Point mutations in a nanobody designed against subtilisin inhibitor 1

The target was subtilisin inhibitor 1 from Poaceae: MEGSLMREKAGPPAPHHQNQKTSWPEVVGMPATPAVAKIMGDRPDVAVEVLPPGTHLLPGANPLRVRVFINGLGTVAKVPHVG

The starting nanobody, numbered sequentially along its chain: EVQVVESGGGLVQPGGSLRLSCAASGFTFSSSFIAIGWYRQAPGNQHERVAIIPRDGSTEYPDSVKGRFTISRDNAKNTGYLQMNSLKSEDTAVYYCATFTLASGGMFKVYWGQGTQVTVSS

The predicted pose of the binder on its target:
Amino acid sequence: MEGSLMREKAGPPAPHHQNQKTSWPEVVGMPATPAVAKIMGDRPDVAVEVLPPGTHLLPGANPLRVRVFINGLGTVAKVPHVG
Amino acid sequence: EVQVVESGGGLVQPGGSLRLSCAASGFTFSSSFIAIGWYRQAPGNQHERVAIIPRDGSTEYPDSVKGRFTISRDNAKNTGYLQMNSLKSEDTAVYYCATFTLASGGMFKVYWGQGTQVTVSS
């Protein structure tokens, strides 16, 4: 992968074979901040978006995004996954 | 603009120690900070996370470095550190610091440094 040539900001080249992790069932029930730290630590190539209940979403998948849905208690309500 | 700069790499003999530094600017560790991570890449290998310290201080290390590497941070200096002890030839790599921050709109982002070379050779 020639990944660094496509980015405005400096960073390591995207790995030729990335970690293949695409879902985080283990963070369900965690508070948002430690869940985000786990996700971004495992996949530093993704952007993470934390969303409250009832957030309307625009259509489309993004292979470099993970959405984390929280409930009214501020904990992760659904399994976060890439997309 | 957020900037991240690593320093402290170099050539060291097996069994030696190095301390890497990760200086960040453009935000404060106490307001938008989520975590600091250290990652390494040797030629022909995938990136490997070697340490992460989230805001709450609950550090994580893979088995390959556990007990030898220690991550820490100094919020007043906006600086993270990686203390590497008992270095082995297998630790030879470019080491990258990543800072994970809350950006606007509920988006979390990573900012990388340019990398610092660590070479462990007898």
């Amino acid at each position: 992968m020639e990944g660094s040539l496509m980015r405005e900001k400096a960073g390591p080249p995207a790995p030729h074979h990335q970690n293949q992790k695409t879902s985080w069932p283990e963070v369900v029930g965690m508070p948002a901040t430690p869940a985000v730290a786990k996700i971004m630590g495992d996949r530093p190539d993704v952007a993470v978006e934390v969303l409250p209940p009832g957030t309307h979403l625009l259509p489309g998948a993004n292979p470099l995004r993970v959405r984390v849905f929280i409930n009214g208690l501020g904990t992760v309500a659904k399994v976060p996954h890439v997309g | 603009e957020v900037q991240v700069v690593e320093s402290g790499g170099g050539l060291v003999q097996p069994g030696g120690s190095l301390r890497l530094s990760c200086a960040a600017s453009g935000f404060t560790f106490s307001s938008s900070f989520i975590a600091i991570g250290w990652y390494r890449q040797a030629p022909g290998n995938q990136h490997e996370r070697v340490a992460i310290i989230p805001r709450d201080g609950s550090t994580e290390y893979p088995d390959s470095v556990k007990g030898r590497f220690t991550i820490s941070r100094d919020n007043a200096k906006n600086t993270g550190y990686l203390q590497m002890n008992s270095l082995k030839s297998e630790d030879t790599a470019v080491y990258y610091c990543a800072t994970f921050t809350l950006a606007s709109g509920g988006m979390f982002k990573v900012y990388w440094g340019q990398g610092t070379q660590v070479t462990v050779s007898s």

All structures and outcomes described here were predicted by computer, and none has been tested in an experiment.

1. The mutation p.Ile34Trp, in CDR1 of the nanobody, was predicted to bind worse than the starting design. It replaced a branched aliphatic side chain with a much larger indole ring. Neither sequence could be placed on the target with confidence, so there were no contacts to explain the result. The starting design remained the template, meaning the best sequence so far and the basis for the next variant.

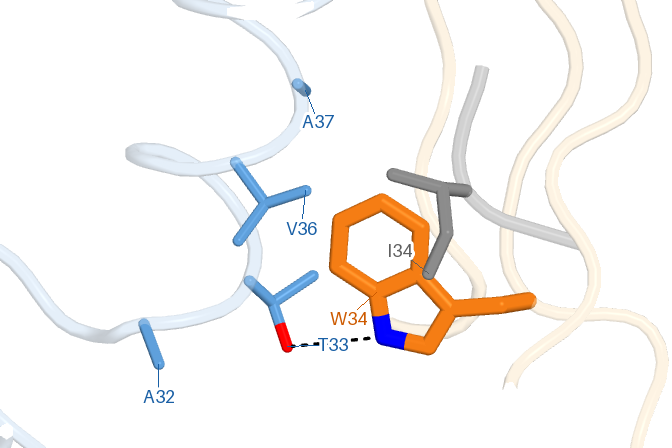
The site of p.Ile34Trp, with the old side chain in gray, the new one in orange, and target residues Ala32, Thr33, Val36 and Ala37 in blue. Throughout, dashed lines are the polar contacts of just the one model drawn; some don't hold up in repeat predictions, and the text doesn't count them.

2. In CDR3, p.Phe108Leu scored below the template. Leucine kept the position hydrophobic but gave up the broad, flat surface of the phenyl ring. The binding mode was uncertain both before and after the mutation, so the decline could not be traced to a particular interaction. Phe108 was kept.

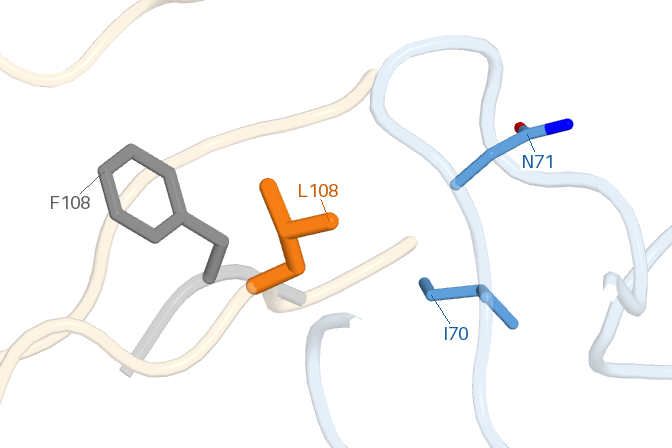
A view of p.Phe108Leu with target Ile70 and Asn71, the old binder being superimposed on the new pose.

3. Also in CDR3, p.Gly106Glu was expected to hurt. Glycine has no side chain and allows unusual backbone freedom, so glutamate both restricted the loop and added a negative charge. The nanobody still had no well-defined position on the target, which left it unclear whether either effect was responsible. The mutation was dropped.

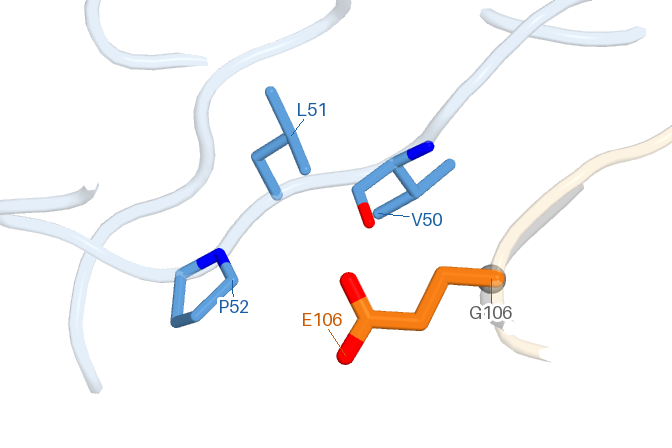
The mutation p.Gly106Glu, shown with target Val50, Leu51 and Pro52.

4. At the same position, p.Gly106Tyr was predicted to bind better, and it became the template. The complex now had a confident arrangement, in which the binder's Tyr106 formed a backbone-to-backbone hydrogen bond with Val50, in a strand of the target, and also packed against that residue. Glycine can make the same kind of hydrogen bond, so the benefit probably came from a substantial side chain that added packing and helped hold the loop alongside the strand.

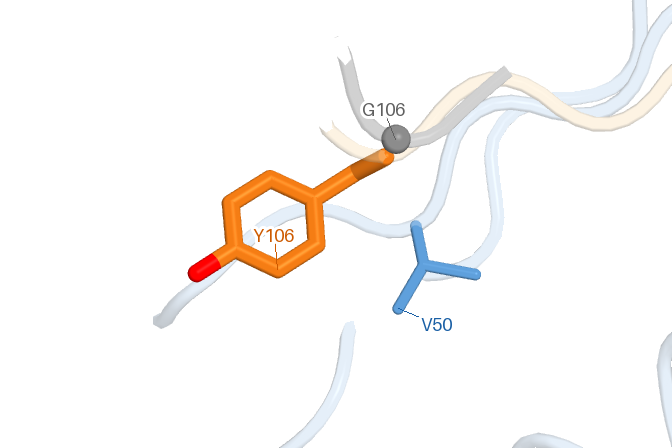
A close-up of p.Gly106Tyr and target Val50.

5. The CDR3 variant p.Phe108Ala was predicted to bind more weakly than the new template. Phe108 lay against target Val36 and Met40 in the helix and Val50 in the strand, while its backbone hydrogen bonded to that of target Val48. Alanine kept the hydrogen bond and the Met40 contact but reached neither Val36 nor Val50. Nearby, binder Phe100 lost its packing against target Gly41, as did binder Met107 against target Ala47. The ring appeared to fill a hydrophobic space between helix and strand and to steady its neighbours, and it stayed in the template.

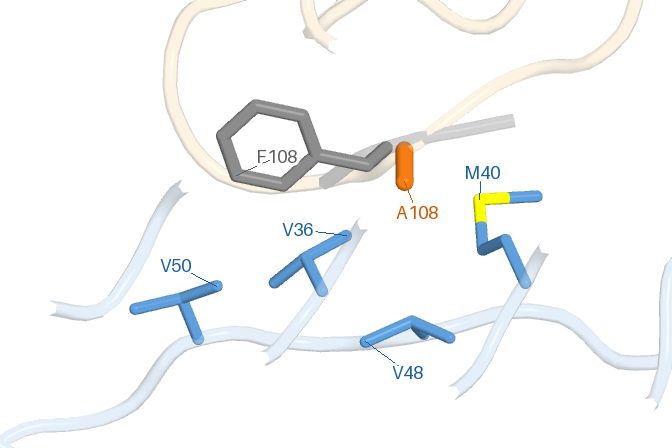
The site of p.Phe108Ala, with target Val36, Met40, Val48 and Val50.

6. Near the beginning of CDR3, p.Phe100Val was predicted to destabilize the complex. Phe100 had rested on target Met40 and Gly41 in the helix and Pro44 in the following loop. With valine there, the nanobody could no longer be positioned reliably. A short side chain that branches close to the backbone may lack the reach to cover this surface, even though it is hydrophobic. The template was unchanged.

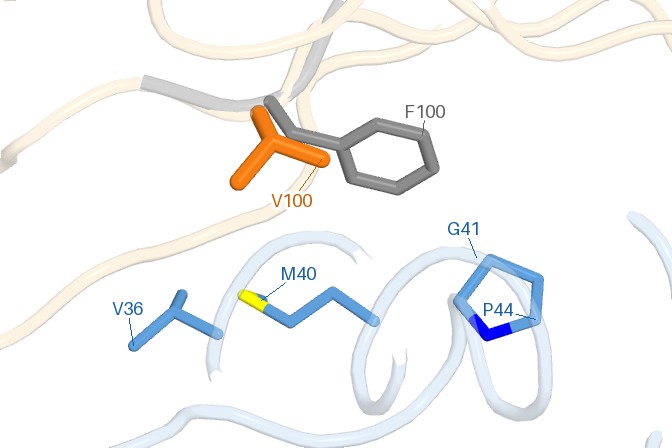
A view of p.Phe100Val with target Val36, Met40, Gly41 and Pro44.

7. With p.Tyr106Phe, which removed the hydroxyl from the CDR3 tyrosine, the nanobody scored about level with the template. Phenylalanine preserved both the backbone hydrogen bond and the packing with target Val50, and it added a contact with target Pro52. Elsewhere, binder Gln46 lost its contact with target His16. The hydroxyl therefore seemed dispensable, but removing it brought no clear advantage, and Tyr106 was retained.

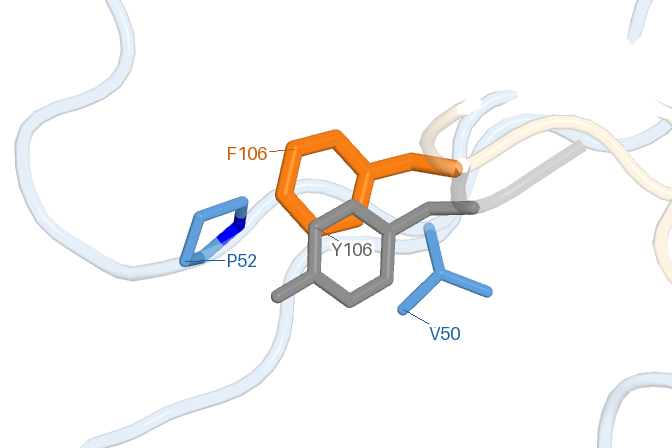
The mutation p.Tyr106Phe, drawn with target Val50 and Pro52.

8. The CDR2 mutation p.Arg55Ser was expected to make little difference. Arg55 only grazed Thr33 in the target helix, and serine did the same. Exchanging a long, positively charged side chain for a small polar one is a big chemical step, so the flat result suggested that this template drew little from the position. Arg55 stayed.

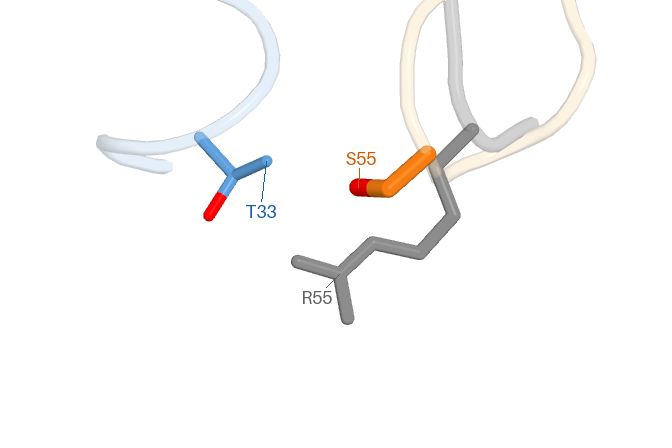
A close-up of p.Arg55Ser and target Thr33.

9. Further along CDR2, p.Glu60Pro scored below the template and was set aside. Glu60 had made marginal contact with target Lys38, whereas proline had no consistent contact with the target. Losing a weak attraction between opposite charges could have contributed. Proline also lacks a backbone amide hydrogen and constrains the chain, so it may have disturbed the nanobody's own structure. So faint a contact could not settle which mattered.

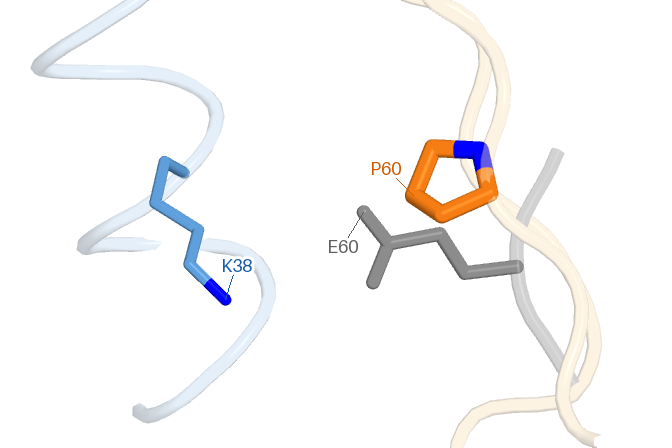
The site of p.Glu60Pro, with target Lys38.

10. Back in CDR3, p.Phe108Trp was predicted to bind far worse. Phenylalanine had fitted against target Val36, Met40 and Val50 while pairing with the backbone of Val48, but tryptophan left the complex without a dependable binding mode. The likely explanation was that the fused rings were too bulky for the space between helix and strand. Making room for them could have pulled the loop away from its backbone partner as well. The template kept Phe108.

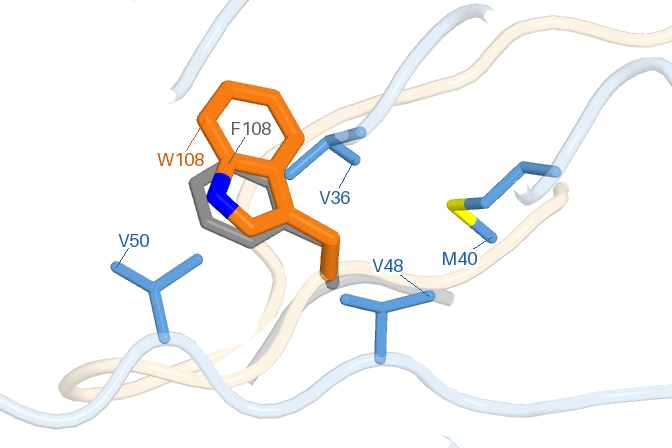
A view of p.Phe108Trp with target Val36, Met40, Val48 and Val50.

11. The variant p.Tyr106Trp was predicted to bind about as well as the template. Tryptophan maintained the backbone hydrogen bond to target Val50 but no longer packed against it, and the contact between binder Gln46 and target His16 was also lost. Position 106 thus accepted a ring that position 108 did not, perhaps because its side chain had more open space around it. Tyr106 was carried forward.

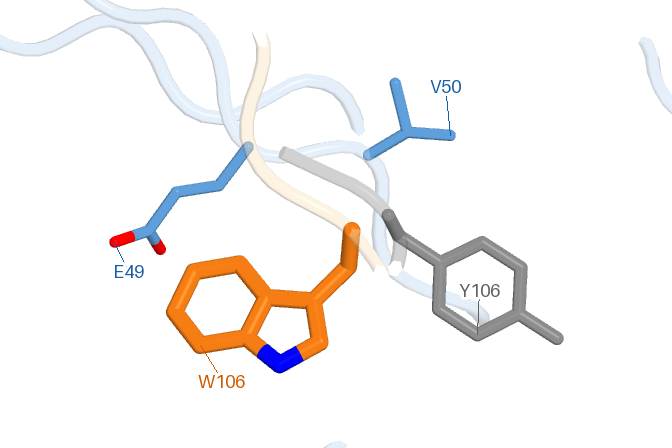
The mutation p.Tyr106Trp, shown with target Glu49 and Val50.

12. In the same loop, p.Lys109Val was expected to hurt badly. Lys109 had only brushed target Met40 and Ala47, yet with valine the nanobody lost its well-defined placement. Those light contacts did not account for so large an effect. A branched side chain might have altered the shape of CDR3, or the lysine's charge might have mattered at longer range, but both ideas were conjecture. Lys109 remained.

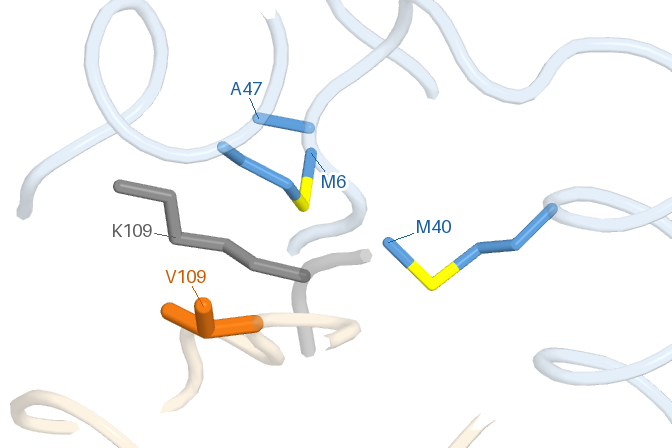
A close-up of p.Lys109Val with target Met6, Met40 and Ala47.

13. The CDR3 variant p.Phe100Met was predicted to bind more tightly and took over as the template. Methionine packed only against target Met40, giving up the contacts that phenylalanine had made with Gly41 and Pro44. Other parts of the loop adjusted: binder Val110 gained packing against target Met40, and the side chain of binder Tyr106 traded target Val50 for Glu49 and Leu51. A long, flexible side chain plausibly provided the reach that valine lacked while letting CDR3 settle more comfortably than a rigid ring did.

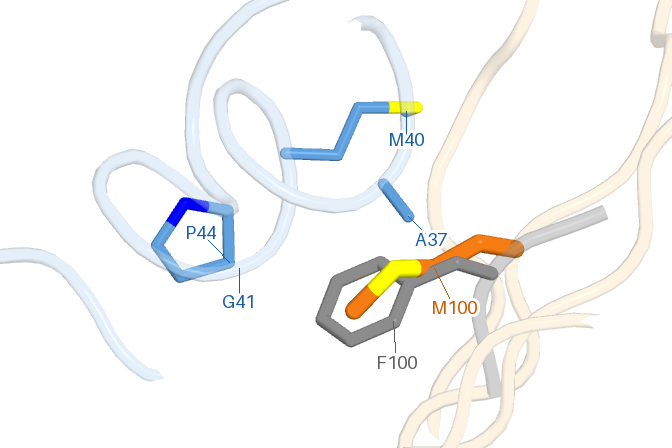
The site of p.Phe100Met, with target Ala37, Met40, Gly41 and Pro44.

14. Toward the end of CDR3, p.Val110Thr was predicted to stabilize the complex greatly, and it was adopted into the template. Val110 had packed against target Met40 and Pro44. Threonine gave up the Met40 contact, kept the packing against Pro44 and added a hydrogen bond to the Pro44 backbone. The two side chains have nearly the same shape, with a hydroxyl in place of one methyl group. The gain most likely came from giving a target backbone carbonyl a polar partner without needing any extra room.

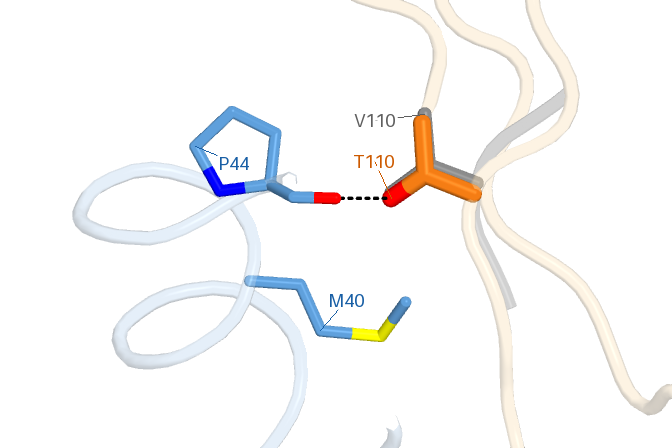
A view of p.Val110Thr with target Met40 and Pro44.

15. On that template, p.Phe108Met was predicted to bind more weakly. Methionine touched the same target residues as phenylalanine, namely Val36, Met40 and Val50, and kept the backbone hydrogen bond with Val48. The contacts alone therefore did not explain the loss. A rigid, flat ring may have filled this space more completely, and at less cost in conformational freedom, than a flexible chain. The mutation was not kept.

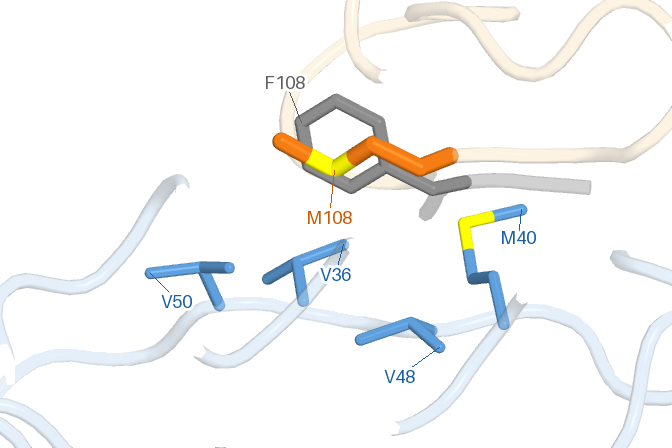
The mutation p.Phe108Met, drawn with target Val36, Met40, Val48 and Val50.

16. Another substitution there, p.Phe108Tyr, scored roughly the same as the template. Tyrosine reproduced the packing against target Val36, Met40 and Val50 and the backbone pairing with Val48, and its hydroxyl picked up no evident partner on the target. Together with the leucine, alanine, tryptophan and methionine variants, this pointed to a preference for a single six-membered aromatic ring. Phe108 stayed in place.

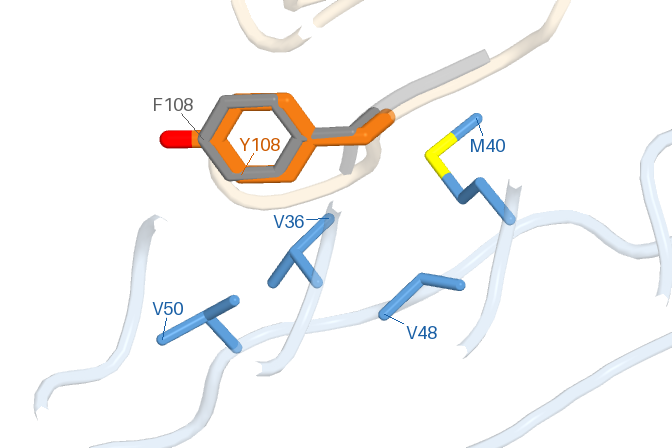
A close-up of p.Phe108Tyr with target Val36, Met40, Val48 and Val50.

17. The CDR3 mutation p.Tyr106Arg was expected neither to help nor to hurt appreciably. Tyrosine had packed against target Glu49 and Leu51. Arginine instead formed a salt bridge with Glu49, packed against Val50 and hydrogen bonded to the Val50 backbone, in addition to the existing backbone pairing. Binder His47 also gained a contact with target Ala14. The new interactions may simply have offset the lost aromatic packing and the cost of removing water from charged groups. The closeness of Glu49 also suggested, in hindsight, that glutamate at 106 had suffered from charge repulsion. The template kept Tyr106.

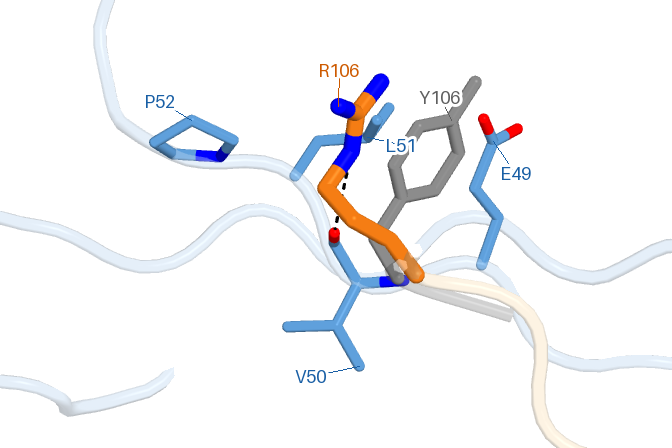
The site of p.Tyr106Arg, with target Glu49, Val50, Leu51 and Pro52.

18. The variant p.Met100Trp scored far below the template. Tryptophan kept methionine's contact with target Met40 and also reached Gly41, but the nanobody shifted on the target. Binder Tyr106 gained packing against target Pro52, while binder Arg55 lost the hydrogen bond it made to target Thr33 in this template. The indole was probably too large to fit without displacing the rest of the interface, and Met100 was retained.

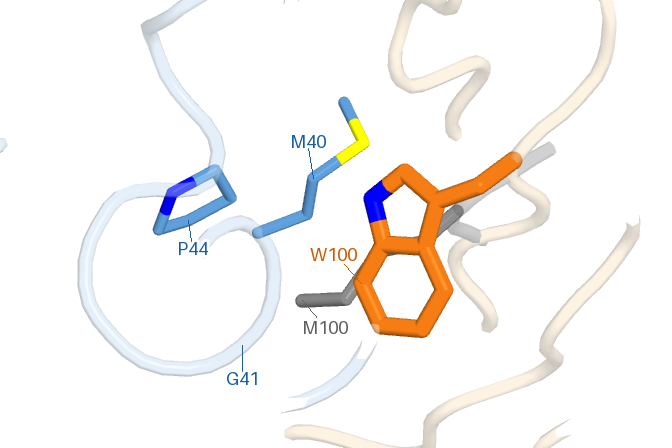
A view of p.Met100Trp with target Met40, Gly41 and Pro44.

The best design overall was variant 14, which carried p.Phe100Met/p.Gly106Tyr/p.Val110Thr. It was predicted to bind far better than the starting nanobody, and its interface was modelled with confidence.

Its sequence was: EVQVVESGGGLVQPGGSLRLSCAASGFTFSSSFIAIGWYRQAPGNQHERVAIIPRDGSTEYPDSVKGRFTISRDNAKNTGYLQMNSLKSEDTAVYYCATMTLASGYMFKTYWGQGTQVTVSS

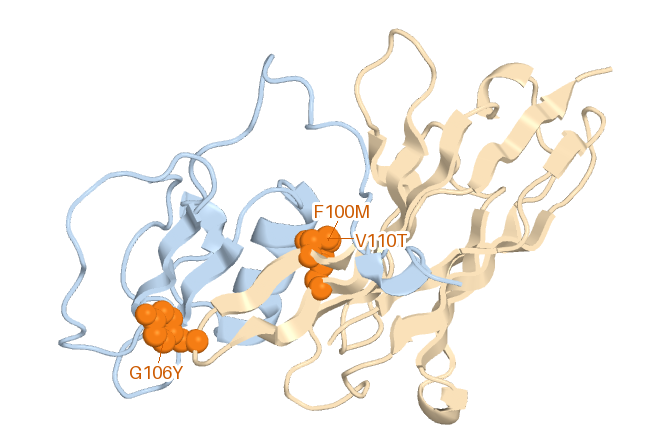
The whole final complex, with the target in pale blue, the nanobody in pale orange, and the side chains from p.Phe100Met/p.Gly106Tyr/p.Val110Thr as orange spheres.

For this target, the predictions favored a CDR3 that ran alongside the strand from Ala47 to Leu51, with the backbones of binder residues 106 and 108 hydrogen bonded to target Val50 and Val48. Position 108 did best with phenylalanine or tyrosine against target Val36, Met40 and Val50. Position 106 was more permissive, with phenylalanine, tryptophan and arginine each matching tyrosine. Methionine was the preferred residue at 100, against target Met40, and threonine at 110 offered a compact hydrogen bond donor to the backbone of target Pro44.

The rest of the modelled interface drew heavily on the nanobody framework, although those positions were not varied. Binder Tyr39 and Arg49 hydrogen bonded to the backbone of target Gly41, and Arg49 formed a salt bridge with target Asp42. Binder Gln41, Tyr96 and Trp112 covered the target loop from Gly11 to Pro13. At the helix, binder Ile34 lay against target Val36 and Ala37, and binder Arg55 hydrogen bonded to target Thr33.

The predictions argued against tryptophan at binder position 34 and especially at 100 and 108. They also disfavored valine at 100, non-aromatic residues at 108, glycine or glutamate at 106, proline at 60, and valine in place of the lightly engaged Lys109. In general, they favored side chains that fitted the available space and supported the backbone pairing over those that merely touched more of the target.